The target is the iron-molybdenum cofactor biosynthesis protein of a candidate division WOR-3 bacterium, or possibly one domain of it.

Target sequence: MIKKIATASEDGKVLSSHFGRAKGFVIIEVENSEIKSISFVPNSEPCGNHECDEYHGEHHSRGSKHERILKNLEGVDIVIAGGMGGAIYEELKRAGKQVFITDQRDIMEAIKLLLEGKLDNLEELLH

Starting nanobody, numbered sequentially along the chain: QVQLVESGGGLVQAGDSLRLSCAASGRVSSRGFSGWFRQALGKEREFVAVIRLIDGIAYYTDSVKGRFTISRDNAKNTVYLQMNSLKPEDTAVYYCARAEYLPRDDWDREQFWDYWGQGTQVTVSS

Predicted structure:
Amino acid sequence: MIKKIATASEDGKVLSSHFGRAKGFVIIEVENSEIKSISFVPNSEPCGNHECDEYHGEHHSRGSKHERILKNLEGVDIVIAGGMGGAIYEELKRAGKQVFITDQRDIMEAIKLLLEGKLDNLEELLH
Amino acid sequence: QVQLVESGGGLVQAGDSLRLSCAASGRVSSRGFSGWFRQALGKEREFVAVIRLIDGIAYYTDSVKGRFTISRDNAKNTVYLQMNSLKPEDTAVYYCARAEYLPRDDWDREQFWDYWGQGTQVTVSS
């Protein structure tokens, strides 16, 4: 089974403790405990009212920061973060995502632990 | 890509022991988690036990702790549930399941288990 993992990062190597405000996400696809791809996706700000982000209808609000985060994580199964707010944490879990809050700093080390089944979820690191 | 087959269920008397087996086939890994759930008639399916396959560390729901033991034989791709001191309340269909990635707080959430067996009936009479 293919799973998609998102990690928030400023530099593509270290986990951010500010999940929703990180410069981007490292997206890892795994199958049978093997990494199939790794990419970095910048955490873009919404375009204001410009057509690049425009949907049907005129609207001046694109919803909450949490709605933007959930949209950026569409198709992601697993989230790994160094920290995040409790509200977004609960929203991710309600959206059916598995969430690992970790004190690991290196993304690839966190992935290694995940693949070994040894990555813990440390809720005490929620803000 | 993974198929799970439970065996070992049956009718036993209270106080008896029974061992369930869960054989995995297909693209099987020695990593991840195997677990057992059970569903009594008219009830929701509930978590029973989980084992982390790489090192054999196990956890149990409170109602079976001390009576049930989950174990694995990675060479045979098989997981076992040894059920001792069986009670009528243990009567259920027992399902084995496997997950590749599973944080501790998600063990009892069925949606995060990737593969499921068809179940085996355990009936404990008084």
């Amino acid at each position: 089974m293919i799973k998609k993992i998102a990690t928030a990062s400023e530099d593509g190597k270290v986990l951010s403790s500010h999940f929703g405000r990180a410069k981007g996400f490292v997206i890892i696809e795994v199958e049978n405990s093997e990494i199939k791809s790794i990419s970095f996706v910048p955490n873009s700000e919404p375009c204001g009212n410009h057509e690049c982000d425009e949907y049907h209808g005129e609207h001046h609000s694109r919803g909450s920061k949490h709605e933007r985060i959930l949209k950026n994580l569409e198709g992601v199964d697993i989230v790994i973060a160094g920290g995040m707010g409790g509200a977004i944490y609960e929203e991710l879990k309600r959206a059916g995502k598995q969430v690992f809050i970790t004190d690991q700093r290196d993304i690839m080390e966190a992935i290694k632990l995940l693949l070994e089944g040894k990555l813990d979820n440390l809720e005490e690191l929620l803000h | 890509q993974v198929q799970l087959v439970e065996s070992g269920g049956g009718l036993v008397q209270a106080g008896d022991s029974l061992r369930l087996s869960c054989a995995a086939s297909g693209r099987v890994s020695s990593r991840g988690f195997s677990g057992w759930f059970r569903q009594a008639l008219g009830k929701e399916r509930e978590f029973v036990a989980v084992i982390r396959l790489i090192d054999g560390i196990a956890y149990y729901t409170d109602s079976v702790k001390g009576r049930f033991t989950i174990s694995r034989d990675n060479a045979k791709n098989t997981v076992y549930l040894q059920m001792n001191s069986l009670k009528p309340e243990d009567t259920a269909v027992y399902y084995c399941a496997r997950a590749e990635y599973l944080p501790r707080d998600d063990w009892d959430r069925e949606q995060f288990w990737d593969y499921w067996g068809q179940g085996t009936q355990v009936t404990v009479s008084s």

All structures and binding effects described here are computed, not measured.

## Variant 1: Leu102→Ile

Once Leu102→Ile is in the sequence, predicted affinity is essentially unchanged. Either side chain at this CDR3 position only grazes target Gln98 and Phe100, so moving a branch probably matters little. The starting design remains the parent sequence.

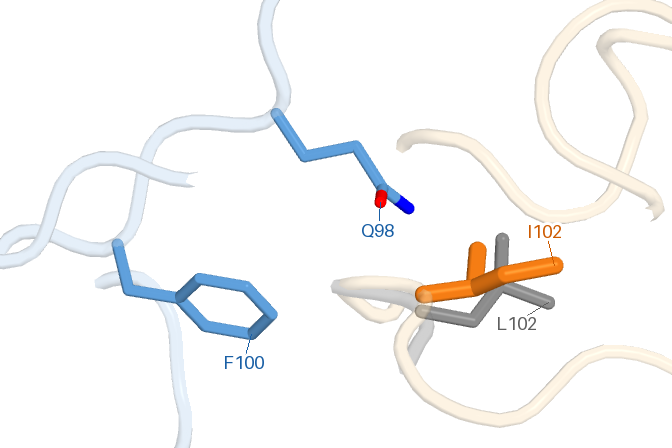
Leu102→Ile beside target Gln98 and Phe100, with the old side chain gray, the new one orange and target residues blue. Dashes in these pictures mark polar contacts in a single prediction; the text goes by what most predictions agree on, which may be fewer bonds.

## Variant 2: Glu100→His/Leu102→Gly

The Glu100→His/Leu102→Gly variant is predicted to bind worse and is dropped. In the parent sequence, Glu100 just brushes target Met1, Asn32 and Ser33, and Leu102 is similarly peripheral. The variant has no reliable modelled pose. Glycine may loosen CDR3, but either edit could be responsible.

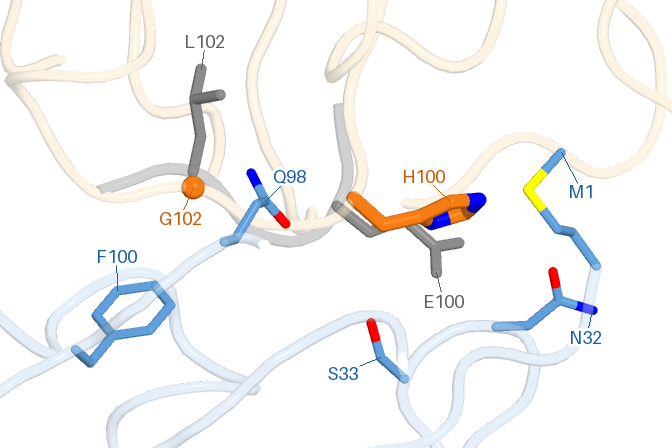
Glu100→His/Leu102→Gly near target Met1, Asn32, Ser33, Gln98 and Phe100.

## Variant 3: Asp106→Tyr/Tyr115→Val

If Asp106→Tyr/Tyr115→Val is engineered into this binder, the expected result is a looser partner, so the parent sequence stays. In CDR3, Asp106 forms a salt bridge with target Lys93, and Tyr115 hydrogen-bonds to the backbone of target Met1. The replacements lack the charge and the hydroxyl, respectively, but with no trustworthy pose the cause is unresolved.

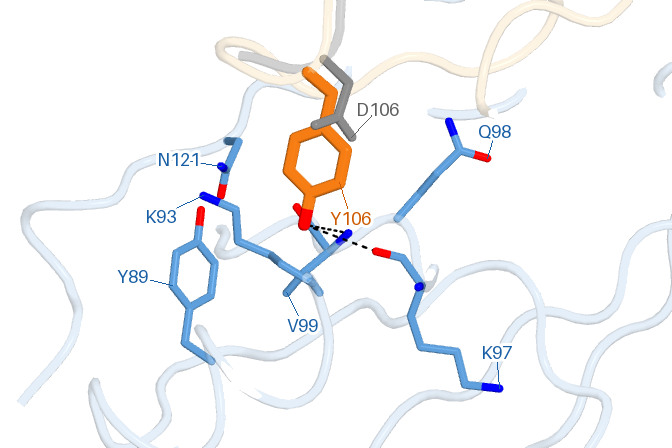
Asp106→Tyr amid target Tyr89, Lys93, Gln98 and Asn121.

## Variant 4: Ile54→Tyr/Pro103→Tyr

Relative to the parent sequence, Ile54→Tyr/Pro103→Tyr lowers predicted affinity and is set aside. Ile54 in CDR2 rests against target Glu116, and Pro103 in CDR3 against target Gln98 and Phe100. The variant cannot be placed confidently; a bulky ring may crowd either site.

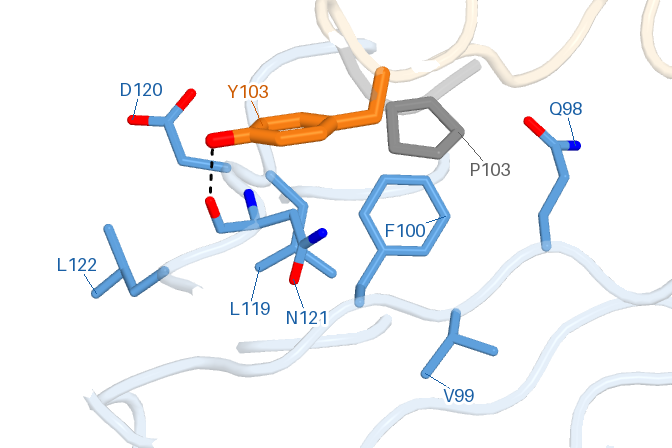
Pro103→Tyr beside target Gln98, Val99, Phe100 and Asn121.

## Variant 5: Glu100→Tyr/Tyr115→Glu

With Glu100→Tyr/Tyr115→Glu in place, computed affinity is lower, and no dependable pose emerges. The edits put a ring at a marginal contact and remove the ring that reaches target Met1. Both variants replacing Tyr115 fare worse, which hints at its value, though neither isolates it. The parent sequence stands.

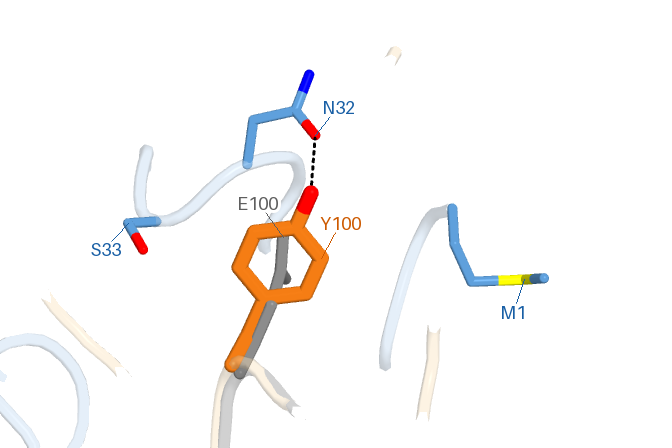
Glu100→Tyr near target Met1, Asn32 and Ser33.

## Variant 6: Ser29→Asp/Tyr101→Trp

The Ser29→Asp/Tyr101→Trp variant is expected to bind less well and is discarded. Ser29 in CDR1 only skims target Ser33, whereas Tyr101 in CDR3 nestles among target Lys3, Val30, Ile78, Leu114 and Leu115. Tryptophan may be too large for this mostly hydrophobic pocket, but the pose is uncertain and the new aspartate could also contribute.

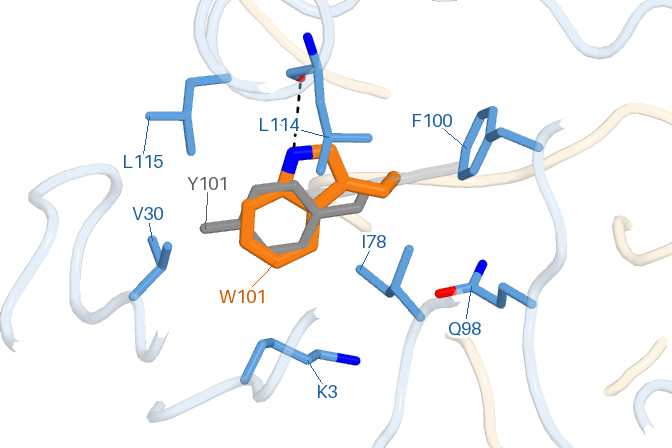
Tyr101→Trp among target Lys3, Val30, Ile78, Leu114 and Leu115.

## Variant 7: Leu102→Ile/Asp105→Ser

Engineering in Leu102→Ile/Asp105→Ser gives a tighter predicted partner, which becomes the parent sequence. Leu102→Ile is neutral alone and still makes only glancing contact, so the serine probably drives the gain.

Asp105 in CDR3 hydrogen-bonds to target Tyr89 and Asn121 and pairs with target Lys93, but also lies near the negative target Glu123. Serine keeps only the Asn121 bond, suggesting that escaping repulsion, or the cost of stripping water from a charge, outweighs the losses. Elsewhere, binder Arg31 gains a hydrogen bond to the target's Leu115 backbone and binder Asp106 gains one to target Gln98, while binder Tyr101 loses its backbone bond to Gln98.

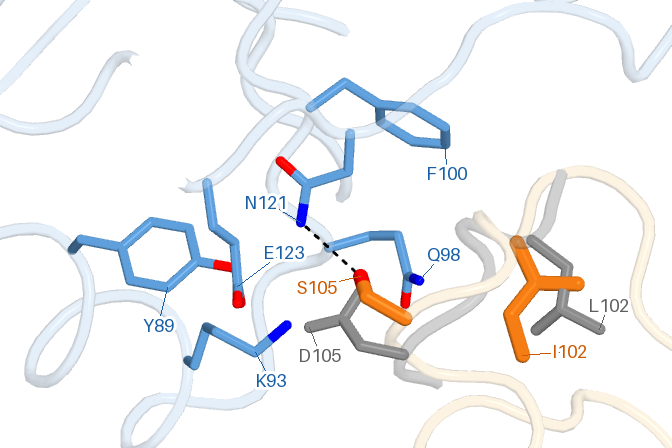
Leu102→Ile/Asp105→Ser with target Tyr89, Lys93, Gln98, Phe100, Asn121 and Glu123.

## Variant 8: Pro103→Ser/Asp106→Asn

Against the new parent sequence, Pro103→Ser/Asp106→Asn raises predicted affinity and is carried forward. Proline has no backbone NH to donate; Ser103 has one, and its backbone now hydrogen-bonds to target Gln98 while it stays against target Phe100. Asn106 keeps its own bond to Gln98 but gives up the salt bridge to target Lys93, which thus appears dispensable.

Binder Tyr101 regains its backbone bond to Gln98 and contacts target Ser33, while binder Arg31 loses its new bond. Better pairing along this target strand may explain the gain, though the edits cannot be credited separately.

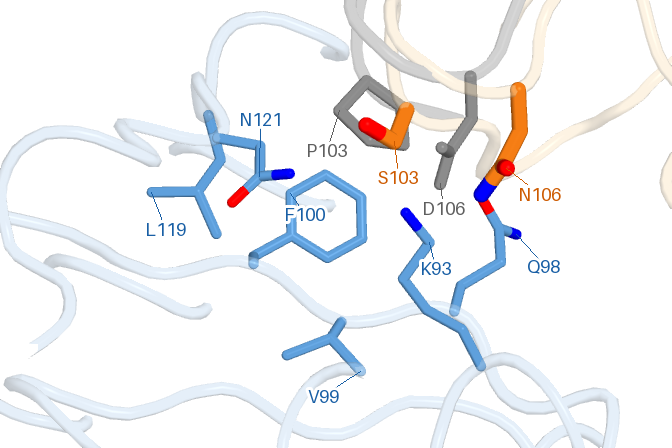
Pro103→Ser/Asp106→Asn beside target Lys93, Gln98, Phe100 and Asn121.

## Variant 9: Arg52→Tyr/Asn106→Ile

Once Arg52→Tyr/Asn106→Ile is introduced, predicted affinity is far lower, and the parent sequence is retained. Arg52 in CDR2 lies against target Gly117 and hydrogen-bonds to its backbone, while Asn106 bonds to target Gln98. Tyrosine has a different geometry and isoleucine has no polar group, so both links may fail, although no credible pose confirms this.

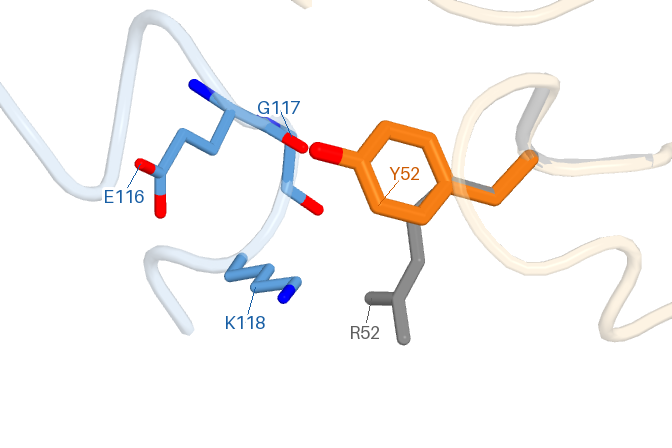
Arg52→Tyr, laid onto the parent sequence's pose, near target Glu116, Gly117 and Lys118.

## Variant 10: Tyr101→Phe

The Tyr101→Phe variant is predicted to bind better and takes over as the parent sequence. The ring keeps its contacts with target Lys3, Val30, Ile78, Leu114 and Leu115, and the backbone still bonds to target Gln98. Removing the hydroxyl costs a hydrogen bond to the target's Ser33 backbone, but binder Glu100 now bonds to the backbone of both Asn32 and Ser33, and binder Ile54 settles against target Glu116 again. This greasy pocket seems to prefer a purely nonpolar ring.

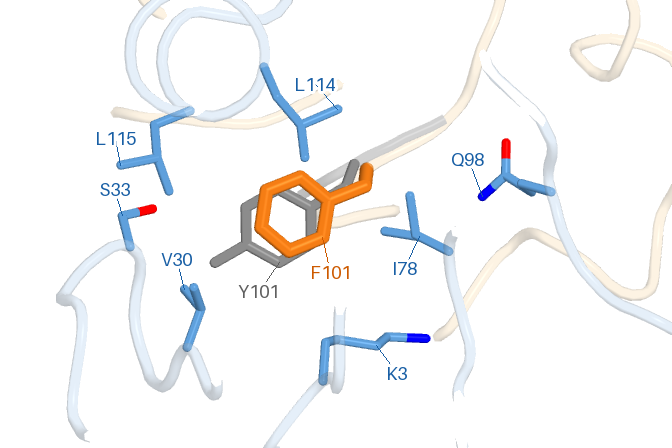
Tyr101→Phe among target Lys3, Val30, Ser33, Ile78, Leu114 and Leu115.

## Variant 11: Arg27→Gln/Arg52→Lys

If Arg27→Gln/Arg52→Lys is built in, the binder is expected to hold more loosely, so neither edit is kept. Position 27 in CDR1 hardly reaches target Asn32 either way. Lys52 preserves the charge and the bond to the target's Gly117 backbone, but loses arginine's packing against Gly117 and Lys118. That points tentatively to a role for arginine's broad, flat tip.

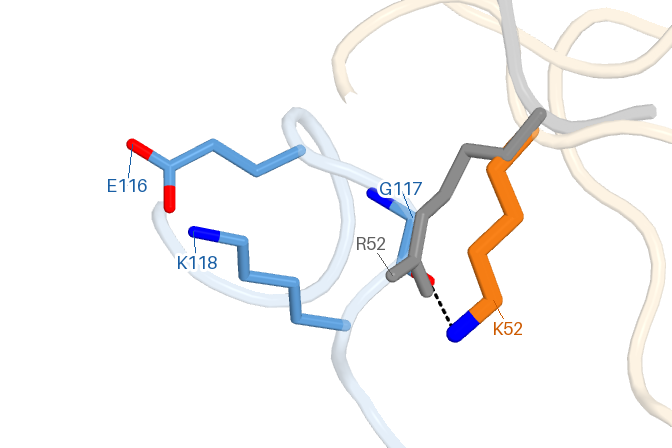
Arg52→Lys beside target Glu116, Gly117 and Lys118.

## Variant 12: Glu100→Thr/Ile102→Leu

Compared with the parent sequence, Glu100→Thr/Ile102→Leu leaves predicted affinity near baseline and is not adopted. The shorter threonine loses the bonds to the backbone of target Asn32 and Ser33, and position 102 stays peripheral. New packing may compensate: binder Arg27, Arg31 and Phe101 meet target Asn32, Leu115 and Ile5, respectively. Glu100's hydrogen bonds therefore look replaceable.

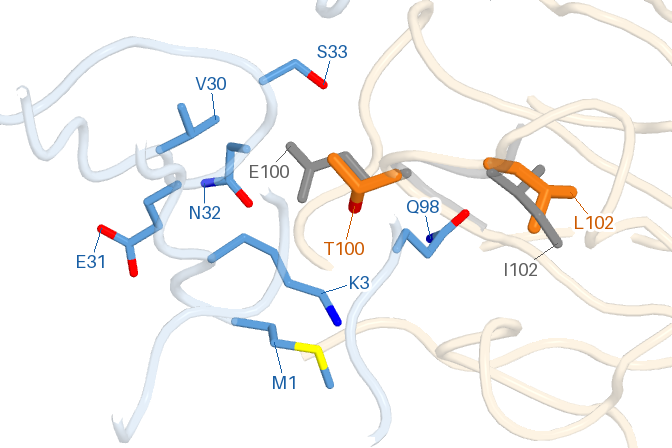
Glu100→Thr/Ile102→Leu near target Met1, Asn32, Ser33 and Gln98.

## Variant 13: Arg27→Tyr/Ser103→Asn

With Arg27→Tyr/Ser103→Asn in the sequence, computed affinity is higher, making this the parent sequence. Where arginine only brushed target Asn32, Tyr27 lies against it and hydrogen-bonds to its backbone. Asn103 keeps the backbone bond to target Gln98, adds a bond to the target's Val99 backbone, and packs against target Gln98, Phe100 and Asn121. Its amide seems well suited to an exposed strand edge. Binder Ser105 also recovers its bond to Asn121, which had lapsed along the way. Either edit, or both, could supply the gain.

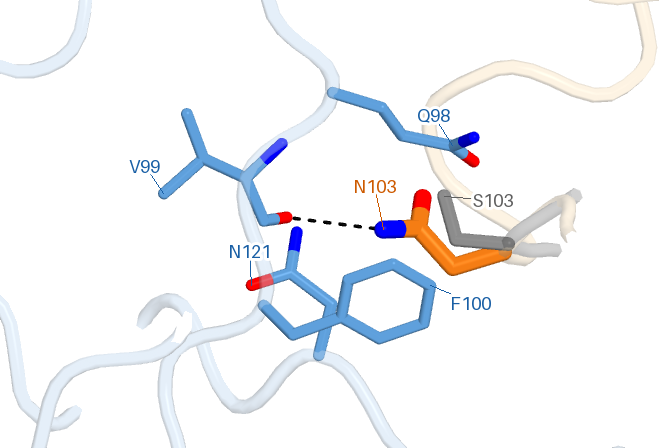
Ser103→Asn beside target Gln98, Val99, Phe100 and Asn121.

## Variant 14: Tyr27→Phe/Arg52→Lys

The Tyr27→Phe/Arg52→Lys variant is predicted to bind far worse and is dropped. Phe27 still rests on target Asn32 but has no hydroxyl to bond with its backbone. Lys52 now scarcely reaches target Gly117, losing both the hydrogen bond and the packing, and binder Ser105 lets go of target Asn121. Two conservative edits thus remove two bonds to the target backbone, plausibly explaining the large decline.

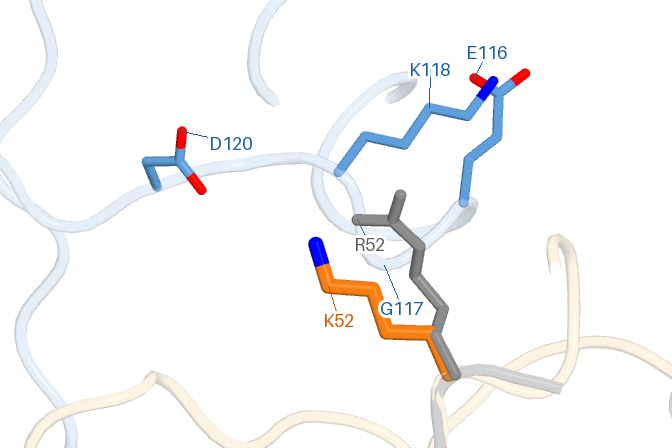
Arg52→Lys near target Glu116, Gly117, Lys118 and Asp120.

## Variant 15: Asp114→Arg

Engineering in Asp114→Arg makes a much looser predicted partner, so the parent sequence stays. Both side chains at this CDR3 position touch target Met1, but the salt bridge to target Lys3 becomes a meeting of two positive charges. The disruption appears to spread along the loop: binder Glu100 loses its bond to target Ser33, and binder Asn103 loses those to target Gln98 and Val99.

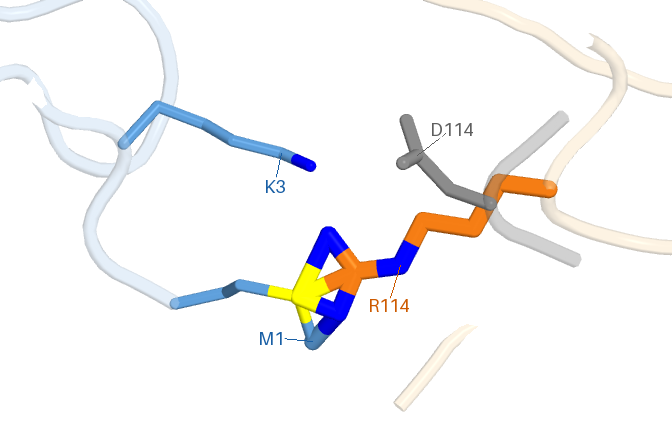
Asp114→Arg beside target Met1 and Lys3.

## Variant 16: Phe33→Ile/Asn106→Gly

Taking the parent sequence as baseline, Phe33→Ile/Asn106→Gly sharply lowers predicted affinity and is discarded. Binder Phe33 in CDR1 covers target Gly117, whose lack of a side chain lets a flat ring approach closely. Branched isoleucine may fit less well, and glycine cannot replace the Asn106 amide that bonds to target Gln98. Without a reliable pose, both explanations remain tentative.

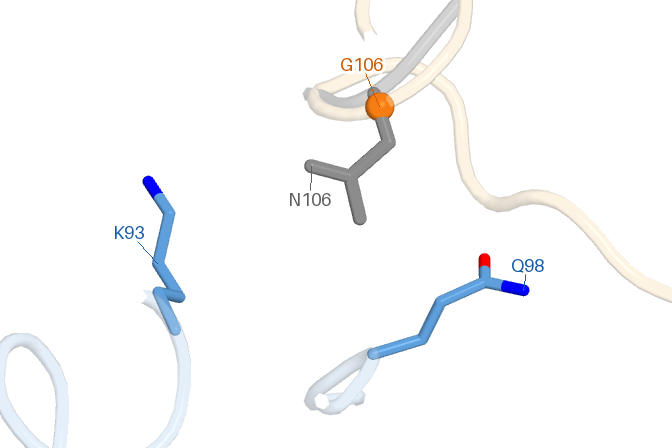
Asn106→Gly near target Lys93 and Gln98.

## Variant 17: Ser29→Ala

Once Ser29→Ala is made, expected affinity is lower, and the edit is not kept. Serine only skims target Ser33, and alanine makes no lasting target contact. Binder Tyr27 also loses its packing against target Asn32, suggesting that the serine helps position CDR1.

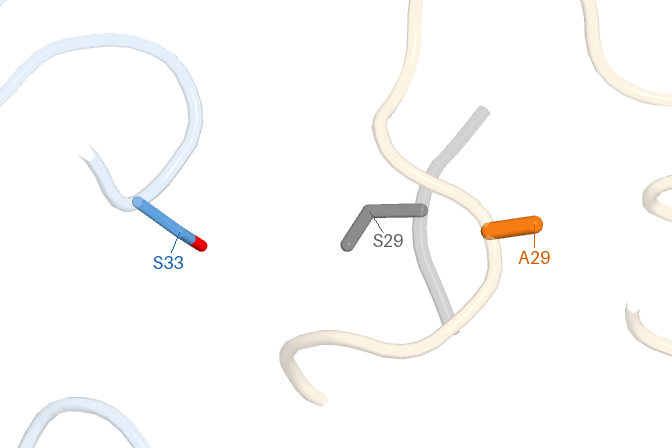
Ser29→Ala near target Ser33.

## The final design

The best design overall is variant 13, with a confidently modelled interface and far better predicted binding than the start. It carries Arg27→Tyr/Tyr101→Phe/Leu102→Ile/Pro103→Asn/Asp105→Ser/Asp106→Asn.

Final sequence: QVQLVESGGGLVQAGDSLRLSCAASGYVSSRGFSGWFRQALGKEREFVAVIRLIDGIAYYTDSVKGRFTISRDNAKNTVYLQMNSLKPEDTAVYYCARAEFINRSNWDREQFWDYWGQGTQVTVSS

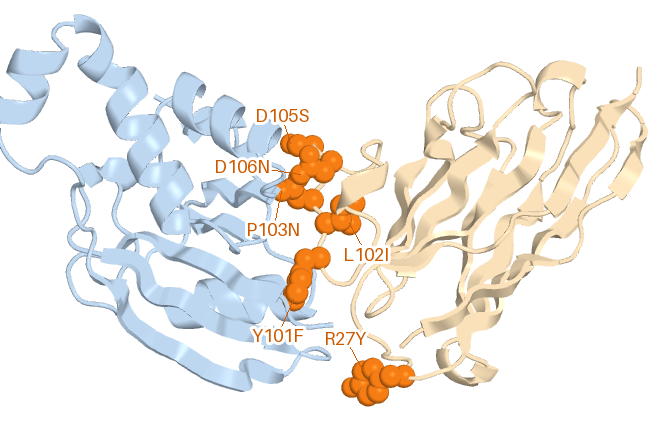
The final complex, with the target pale blue, the binder pale orange and side chains that differ from the start as orange spheres.

The predictions favor an interface led by CDR3. Binder position 101 suits phenylalanine, filling the pocket formed by target Lys3, Val30, Ile78, Leu114 and Leu115, and position 114 suits an acid facing target Lys3. Compact, neutral polar residues at binder positions 103, 105 and 106 bond to target Gln98, Val99 and Asn121. Binder Phe112, never varied, covers target Gly96 through Gln98, while binder Tyr115 rests on target Met1.

Outside CDR3, the models favor binder Arg52 and Phe33 against target Gly117, Ile54 against target Glu116, and Tyr27, supported by Ser29, at target Asn32. Binder position 102 accepts leucine or isoleucine, and position 100 seems to tolerate threonine.

The clearest things to avoid are a positive charge at binder position 114, alanine at 29 and, probably, an acid at 105 near target Glu123. Evidence from paired edits also cautions against replacing binder Arg52, adding larger rings at 101 or 103, or removing the polar side chain at 106.